User: The target is the YlxR domain-containing protein from Deinococcus, possibly just one domain of it: MSFTPERTCVACRKKRPQSEMLRFRKSSEGWVMQDEDRFGRGAYVCADSPACWNEKKLRRLGRSSQRLSEQLNTRRS

The starting binder is an antibody Fv: VH: QVQLQQSGPELVKPGASVKISCKASGYTFTKNSMNWVKQRPGQGLEWIGRIMPGSGYTNYSEKFKGKATLTADKSSSTAYMHLSSLTSVDSAVYFCARYRFSISSLYYDFYWGQGTSVTVSS VL: DILLTQSPAILSVSPGERVSLSCRASQSIGKFLHWYQQRTNGSPRPLIKYATTLESGIPSRFSGSGSGTDFTLNINSVESEDIADYFCQQSYTYPLTFGAGTKLELK

The predicted pose of the binder on its target:
Amino acid sequence: MSFTPERTCVACRKKRPQSEMLRFRKSSEGWVMQDEDRFGRGAYVCADSPACWNEKKLRRLGRSSQRLSEQLNTRRS
Amino acid sequence: QVQLQQSGPELVKPGASVKISCKASGYTFTKNSMNWVKQRPGQGLEWIGRIMPGSGYTNYSEKFKGKATLTADKSSSTAYMHLSSLTSVDSAVYFCARYRFSISSLYYDFYWGQGTSVTVSS
Amino acid sequence: DILLTQSPAILSVSPGERVSLSCRASQSIGKFLHWYQQRTNGSPRPLIKYATTLESGIPSRFSGSGSGTDFTLNINSVESEDIADYFCQQSYTYPLTFGAGTKLELK
């Protein structure tokens, strides 16, 4: 059995391998999408379920939720 | 060239189990989800569930929890679906379908196997 | 679960006619709606992805439109090889769901 770190999606609350999720990190300007490296604690969202990119479901990210929802939905191509 | 080769037709009695295989080639097996879909005559298509072969993560339609179990063998690039406690409503054609997935580009497309007919005879 | 309702269930046409097939979602799914063609005893063949993007190798007489809840597949001049079942599928959320399909047949 391969052990891969699991994380909980902030939108749907399902626990999944982090390799299948997009990661946000907390910065001084709120939550931002993390490109490659991961440091410390982050927030995760399912990468393969656009329903999880909905602003209301991202509200645990506070005032960042609208901007990140828009960012996620514009990355699809 | 992507190919999904499914195992042959199954004729079984009620109460039995079957295990359908789907051998993949022409793409990176571990980086794409393998989906399973049921099609009964006149009933359309029902998504059963999916497996991510790299991690072993599975996600099932609620209707098929307890009915279907998905596994994958990375060394042979083969996905499996086990169906238990078969009854007449389980008679159908079952497709495997690779759902192409890329976190960086978010490209999604299905490539479908040829289907496996399962007939449950009374 | 997201219900996809297709209409009509059966559509009888003559070659050369323009047809429109409808798919309606029970909630907004953005553009995460895909169209497939399935001939008798065949596997589903992708036609349109993301509501409007034509798959490679699909004739230009096929097109898709819509977003949100209302989607349309158009065939601007039906040919005899287009006789098949057509169904929509959403990839917005799990479980993935399919419409019941529209059977296209010749008069």
């Amino acid at each position: 059995m391969s052990f891969t770190p699991e994380r909980t999606c902030v939108a749907c609350r399902k626990k999944r391998p982090q390799s299948e999720m997009l990661r946000f990190r907390k910065s001084s300007e709120g939550w931002v999408m993390q490109d490659e490296d991961r440091f410390g604690r982050g927030a995760y969202v399912c990468a393969d379920s656009p329903a999880c990119w909905n602003e209301k479901k991202l509200r645990r990210l506070g005032r960042s939720s609208q901007r990140l929802s828009e960012q996620l939905n514009t990355r699809r191509s | 060239q992507v190919q999904l080769q499914q195992s042959g037709p199954e004729l079984v009695k009620p109460g039995a189990s079957v295990k359908i295989s789907c051998k993949a080639s022409g793409y990176t097996f571990t980086k794409n989800s393998m989906n399973w879909v049921k099609q009964r005559p006149g009933q359309g298509l029902e998504w059963i569930g999916r497996i991510m072969p790299g991690s072993g993560y599975t996600n099932y339609s609620e209707k098929f929890k307890g009915k279907a179990t998905l596994t994958a063998d990375k060394s042979s690039s083969t996905a499996y679906m086990h169906l238990s406690s078969l009854t007449s409503v389980d008679s159908a054609v079952y497709f495997c379908a690779r759902y192409r997935f890329s976190i960086s580009s978010l490209y999604y497309d299905f490539y479908w196997g040829q289907g496996t007919s399962v007939t449950v005879s009374s | 679960d997201i219900l996809l309702t297709q209409s009509p269930a059966i559509l009888s046409v003559s070659p050369g006619e323009r047809v429109s097939l409808s798919c309606r979602a029970s909630q907004s799914i953005g553009k995460f709606l895909h169209w497939y063609q399935q001939r008798t005893n065949g596997s589903p063949r992708p036609l349109i992805k993301y509501a409007t993007t034509l798959e490679s190798g699909i004739p230009s007489r096929f097109s898709g439109s819509g977003s949100g809840t209302d989607f349309t597949l158009n065939i601007n001049s039906v040919e005899s090889e287009d006789i098949a079942d057509y169904f929509c599928q959403q990839s917005y959320t799990y479980p993935l769901t399919f419409g019941a399909g529209t059977k296209l047949e010749l008069k």

How does it sit on the target?

Reply: The calculation finds no reliable placement for it. All structures and binding effects here are predictions, not experimental findings. Binder residues are marked HC (heavy chain) or LC (light chain) and numbered sequentially along each chain.

User: What happens with HC R50G and S55G, both in CDR-H2?

Reply: Predicted affinity decreases, so the starting design remains the current lead. The glycines remove a positive charge and a hydroxyl, but neither design docks reliably, so contacts cannot explain the loss.

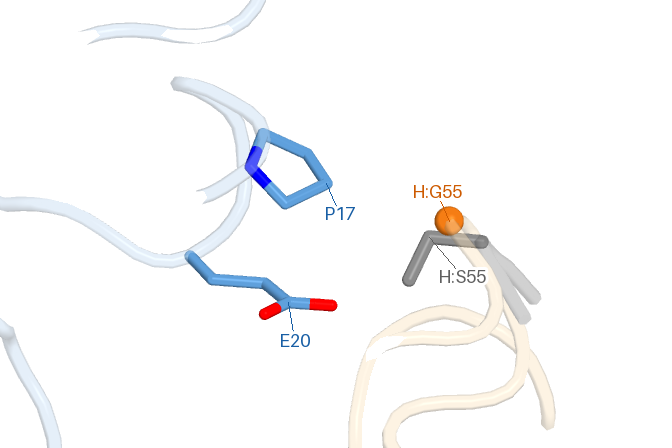
HC S55G, with the old side chain in gray, the new residue in orange, and target Pro17 and Glu20 in blue. Here and below, any dashes link polar atoms that lie close in one sampled model; a bond that most other predictions lack is treated as absent in the text.

User: And HC R50N with S55V?

Reply: This variant is also disfavored by the calculation, with its placement still uncertain. Both pairs remove the HC Arg50 charge and the HC Ser55 hydroxyl, so either might matter.

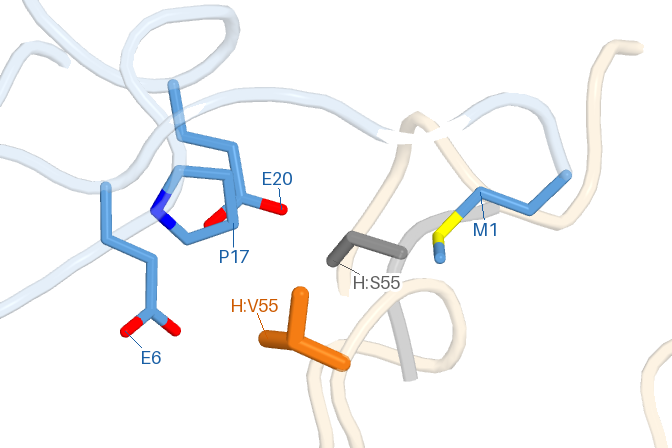
HC S55V with target Glu6, Pro17 and Glu20.

User: What about HC I103G and L106A in CDR-H3?

Reply: Predicted affinity is essentially unchanged, and the current lead stays. Trimming these hydrophobic side chains leaves the binder without a defined binding mode.

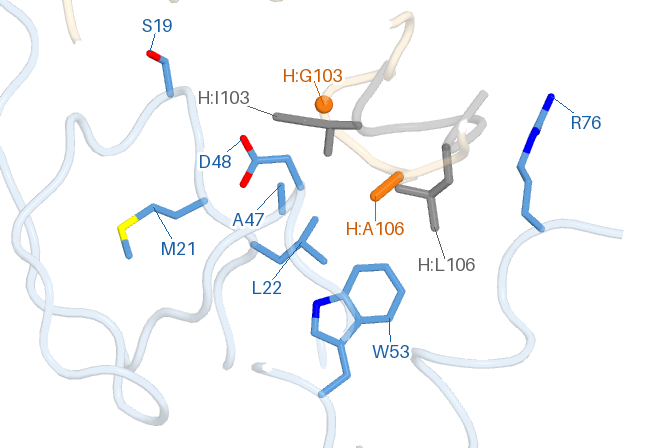
HC I103G and L106A with target Leu22, Trp53 and Arg76.

User: What do HC I103L and Y108F do?

Reply: Predicted affinity increases, and this variant becomes the current lead. A defined interface appears: HC Leu103 rests against target Leu22, a strand residue, and makes a backbone hydrogen bond to target Arg75. HC Phe108 lies against target Asp48 and Pro50. Leucine's different branching or the loss of tyrosine's hydroxyl may help CDR-H3 settle, but their effects cannot be separated.

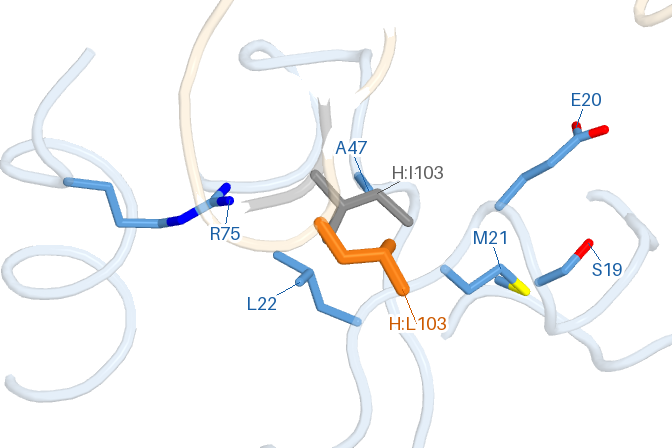
HC I103L with target Met21, Leu22 and Arg75.

User: How does LC Y50H in CDR-L2 compare with that lead?

Reply: It is predicted to bind more weakly and is dropped. LC Tyr50 lies against Ser77, the target's terminal residue, whereas with histidine the binder has no dependable placement. The smaller, more polar ring may suit this spot less well.

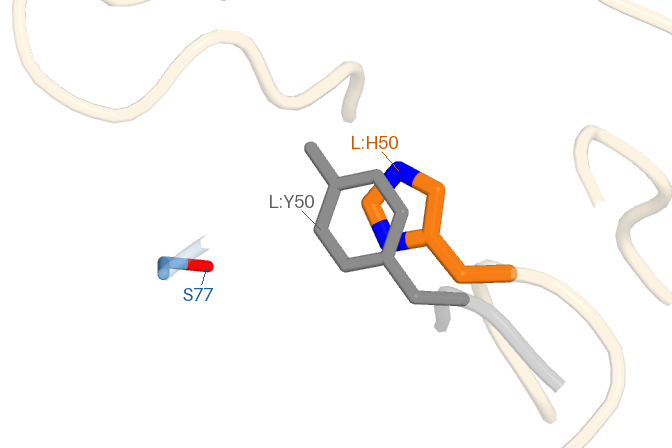
LC Y50H with target Ser77.

User: And LC Y50E together with HC M52L?

Reply: The prediction is about level, so neither is kept. HC Leu52 touches target Glu20 as methionine does, while LC Glu50 gives up the contact with target Ser77.

Elsewhere, HC Arg50 gains a salt bridge to target Glu20, HC Leu106 reaches target Leu22, and LC Tyr94 hydrogen-bonds to target Asp48. HC Ser55 loses target Pro17 and Glu20, and HC Phe108 loses target Pro50. These changes may cancel out.

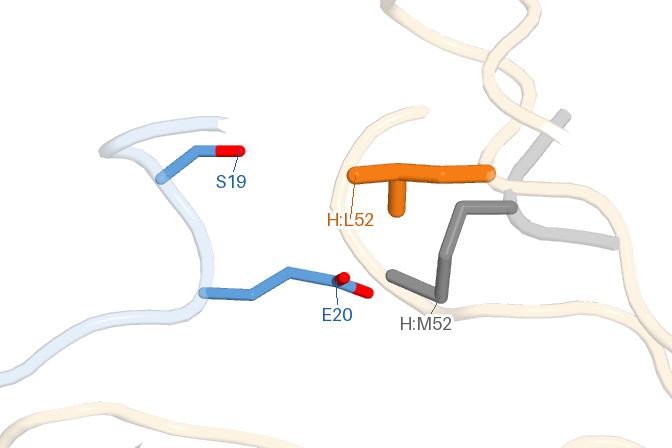
HC M52L with target Ser19 and Glu20.

User: What about HC Y57L with L106I?

Reply: Predicted affinity holds steady, and the current lead stands. In CDR-H2, HC Tyr57 covers target Arg16 and Pro17, while leucine keeps only Pro17. HC Ile106 trades target Ser77 for Asn73 but retains Trp53, Arg75 and the backbone hydrogen bond with Arg76. A new salt bridge from HC Arg50 to target Glu20 may offset the lost packing.

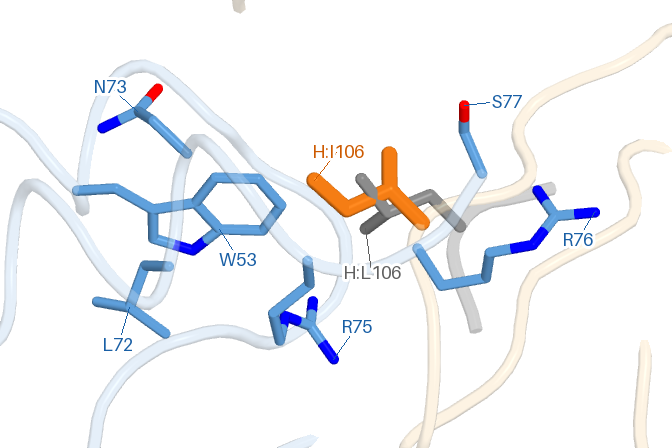
HC L106I with target Trp53, Asn73, Arg75 and Arg76.

User: How does HC Y57V fare with LC Y92I?

Reply: The calculation strongly disfavors this variant, and it is discarded. In the current lead, HC Tyr57 covers the target strand, while LC Tyr92 in CDR-L3 sits on target Pro50 and Ala51, with a backbone-to-backbone hydrogen bond to Ala51. With both rings replaced by smaller, branched side chains, the binder no longer docks reliably. Either mutation could be responsible.

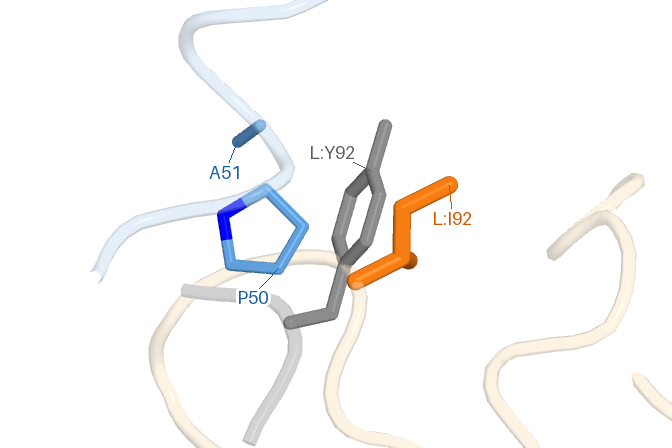
LC Y92I with target Pro50 and Ala51.

User: What does LC F32D in CDR-L1 do?

Reply: Predicted affinity decreases sharply, so phenylalanine stays. Its ring meets Pro50 and Trp53 on a target helix, and with aspartate the placement becomes uncertain. A short, charged side chain is probably a poor partner for that nonpolar surface.

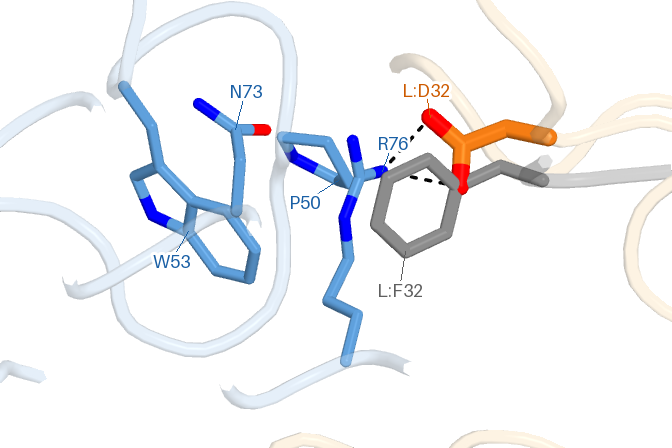
LC F32D with target Pro50, Trp53 and Asn73.

User: And HC S102D with LC Y94R?

Reply: The calculation has no real preference, and the current lead is retained. HC Ser102 only grazes target Arg75, and aspartate makes no lasting contact. LC Tyr94 brushes target Asp48 and Ser49, whereas arginine forms a salt bridge with Asp48 but approaches the target's positive Arg16.

The binder also shifts, and HC Arg50 loses its own bridge to target Asp48, so the new charge pair may merely replace an old one.

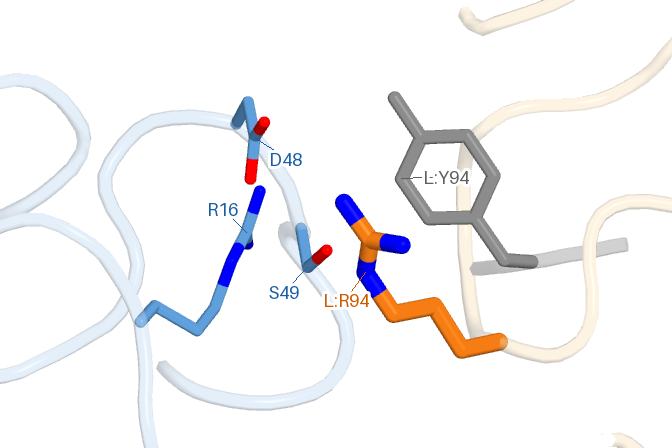
LC Y94R with target Arg16, Asp48 and Ser49.

User: What about HC Y57I alone?

Reply: It is predicted to bind far more weakly and is not kept. The ring over target Arg16 and Pro17 is gone, along with any settled placement. Leucine is tolerated here, at least alongside HC L106I, so ring loss seems an incomplete explanation. Isoleucine and valine both branch next to the backbone, a shape that may fit badly here.

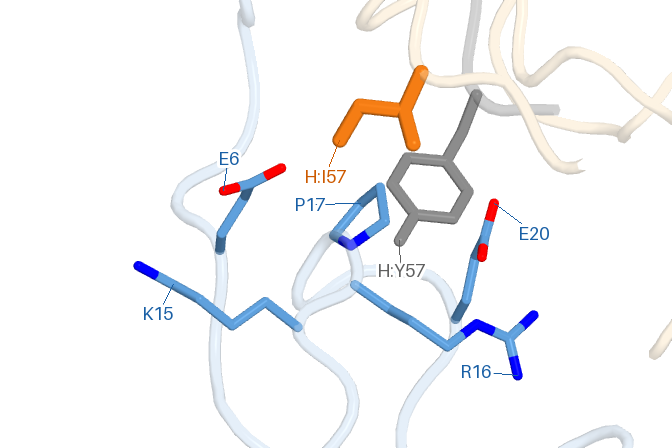
HC Y57I with target Lys15, Arg16 and Pro17.

User: What happens with HC S105Y and LC F32Y?

Reply: This variant is favored by the calculation and becomes the current lead. HC Ser105 only skims target Arg75 and Arg76, while tyrosine lies against Arg76. LC Tyr32 keeps target Pro50 and exchanges Trp53 packing for a hydrogen bond to target Asn73, suggesting that a ring with a polar tip suits this spot.

HC Ser102 also gains a backbone hydrogen bond to target Arg75, and LC Lys31 bonds to the backbone of target Asn73. Neither mutation can be credited alone.

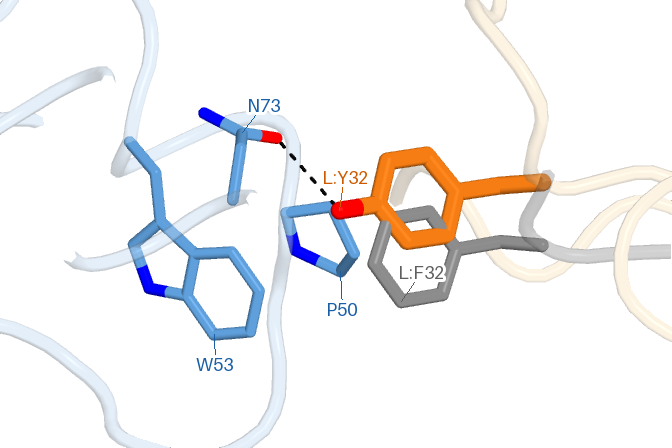
LC F32Y with target Pro50, Trp53 and Asn73.

User: And LC G30N, nearby in CDR-L1?

Reply: Predicted affinity increases, making this the current lead. Glycine has no consistent target contact, and asparagine just reaches target Asn73. Meanwhile, HC Ser102 loses its bond to target Arg75, and HC Leu103 loses contact with target Met21. The contacts do not explain the gain.

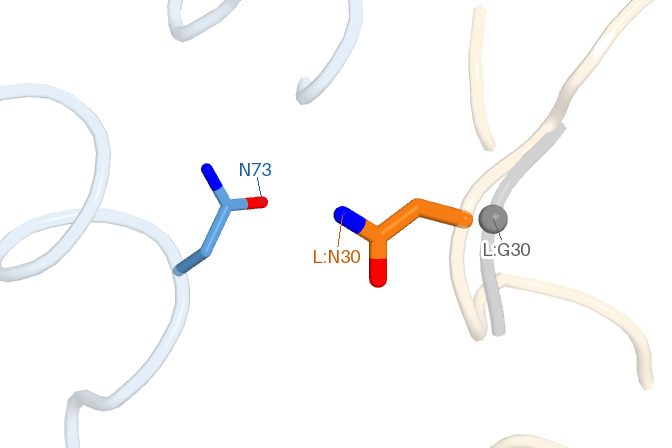
LC G30N with target Asn73.

User: How about HC F101W with LC S91Y?

Reply: Much weaker binding is predicted, so both are dropped. HC Trp101 meets target Glu20, Ala47 and Asp48 just as phenylalanine does, and LC Tyr91, like serine, hardly reaches target Pro50. Elsewhere, LC Lys31 loses its bond to target Asn73, and LC Tyr50 leaves target Ser77. The added bulk may disturb neighboring loops, though the contacts only partly account for so large a drop.

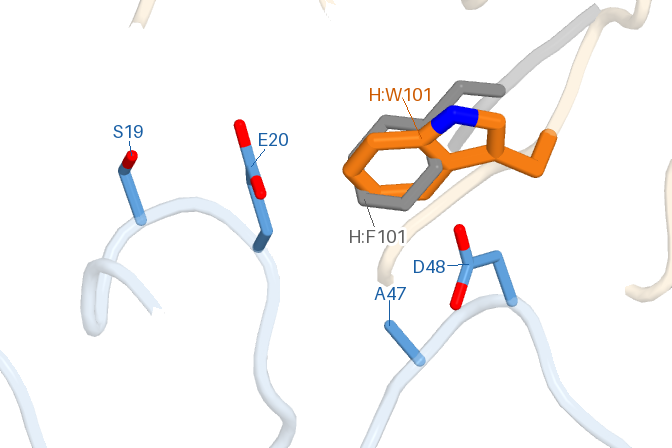
HC F101W with target Glu20, Ala47 and Asp48.

User: What if HC L103I and Y105S restore those starting residues?

Reply: Predicted affinity decreases, and the current lead stays. HC Ile103 preserves the contact with target Leu22 and the backbone bond to Arg75, but HC Ser105 only skims target Arg75 through Ser77. Losing the ring against target Arg76 is the likelier cause, although this pair does not isolate it.

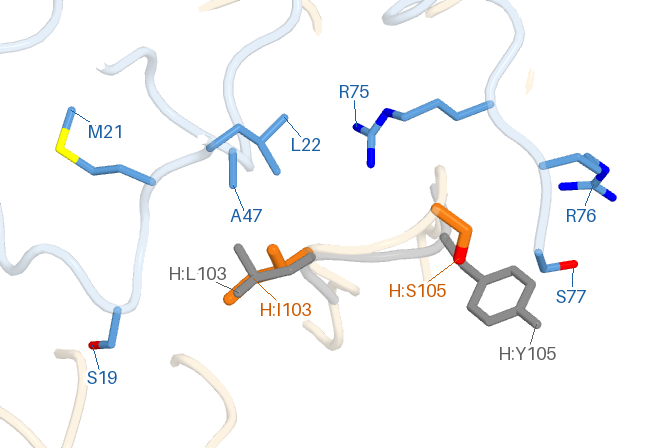
HC L103I and Y105S with target Leu22, Arg75 and Arg76.

User: What does HC N59L in CDR-H2 do?

Reply: This variant is predicted to bind more tightly and becomes the current lead. Asparagine lightly touches target Lys14, while leucine has no persistent target contact, so the benefit is probably indirect. HC Arg50 gains a salt bridge to target Glu20, HC Tyr57 hydrogen-bonds to the backbone of target Lys15, and LC Tyr94 bonds to target Asp48. These may outweigh HC Ser55 losing target Pro17 and Glu20.

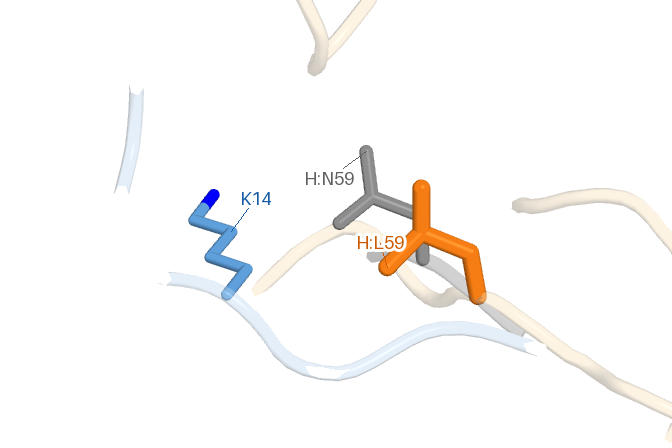
HC N59L with target Lys14.

User: Which design is best overall?

Reply: The current lead, carrying HC N59L, I103L, S105Y and Y108F with LC G30N and F32Y. It has a well-defined modelled interface and is predicted to bind far more tightly than the start.

Its sequence is: VH: QVQLQQSGPELVKPGASVKISCKASGYTFTKNSMNWVKQRPGQGLEWIGRIMPGSGYTLYSEKFKGKATLTADKSSSTAYMHLSSLTSVDSAVYFCARYRFSLSYLYFDFYWGQGTSVTVSS VL: DILLTQSPAILSVSPGERVSLSCRASQSINKYLHWYQQRTNGSPRPLIKYATTLESGIPSRFSGSGSGTDFTLNINSVESEDIADYFCQQSYTYPLTFGAGTKLELK

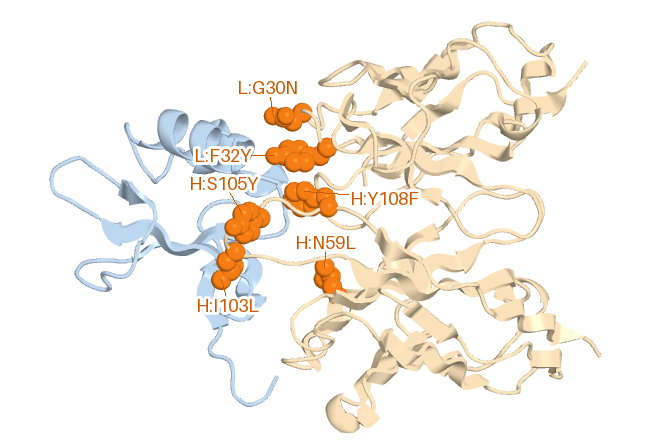
The final complex, with the target in pale blue, the binder in pale orange and side chains that differ from the start as orange spheres.

User: What does this target want from a binder?

Reply: The predictions favor aromatic rings around the target helix at Pro50, Ala51 and Trp53, supplied by HC Phe108, LC Tyr92 and LC Tyr32, which also hydrogen-bonds to target Asn73.

In CDR-H3, they favor aliphatic HC Leu103 on target Leu22 and HC Leu106 on target Trp53, both making backbone hydrogen bonds to the target's tail. Along that tail, the rings of HC Tyr105 and LC Tyr50 meet target Arg76 and Ser77, respectively.

The target's acidic Glu20 and Asp48 pair with positive HC Arg50, supported by packing from HC Phe101 and a hydrogen bond from LC Tyr94. HC Tyr57 covers target Arg16 and Pro17. At the rim, HC Leu59 and LC Asn30 are favored despite little direct contact.

The predictions argue against isoleucine, and probably valine, at HC 57, aspartate at LC 32 and histidine at LC 50. They also disfavor enlarging HC 101 and LC 91 together, or removing both the HC Arg50 charge and the HC Ser55 hydroxyl.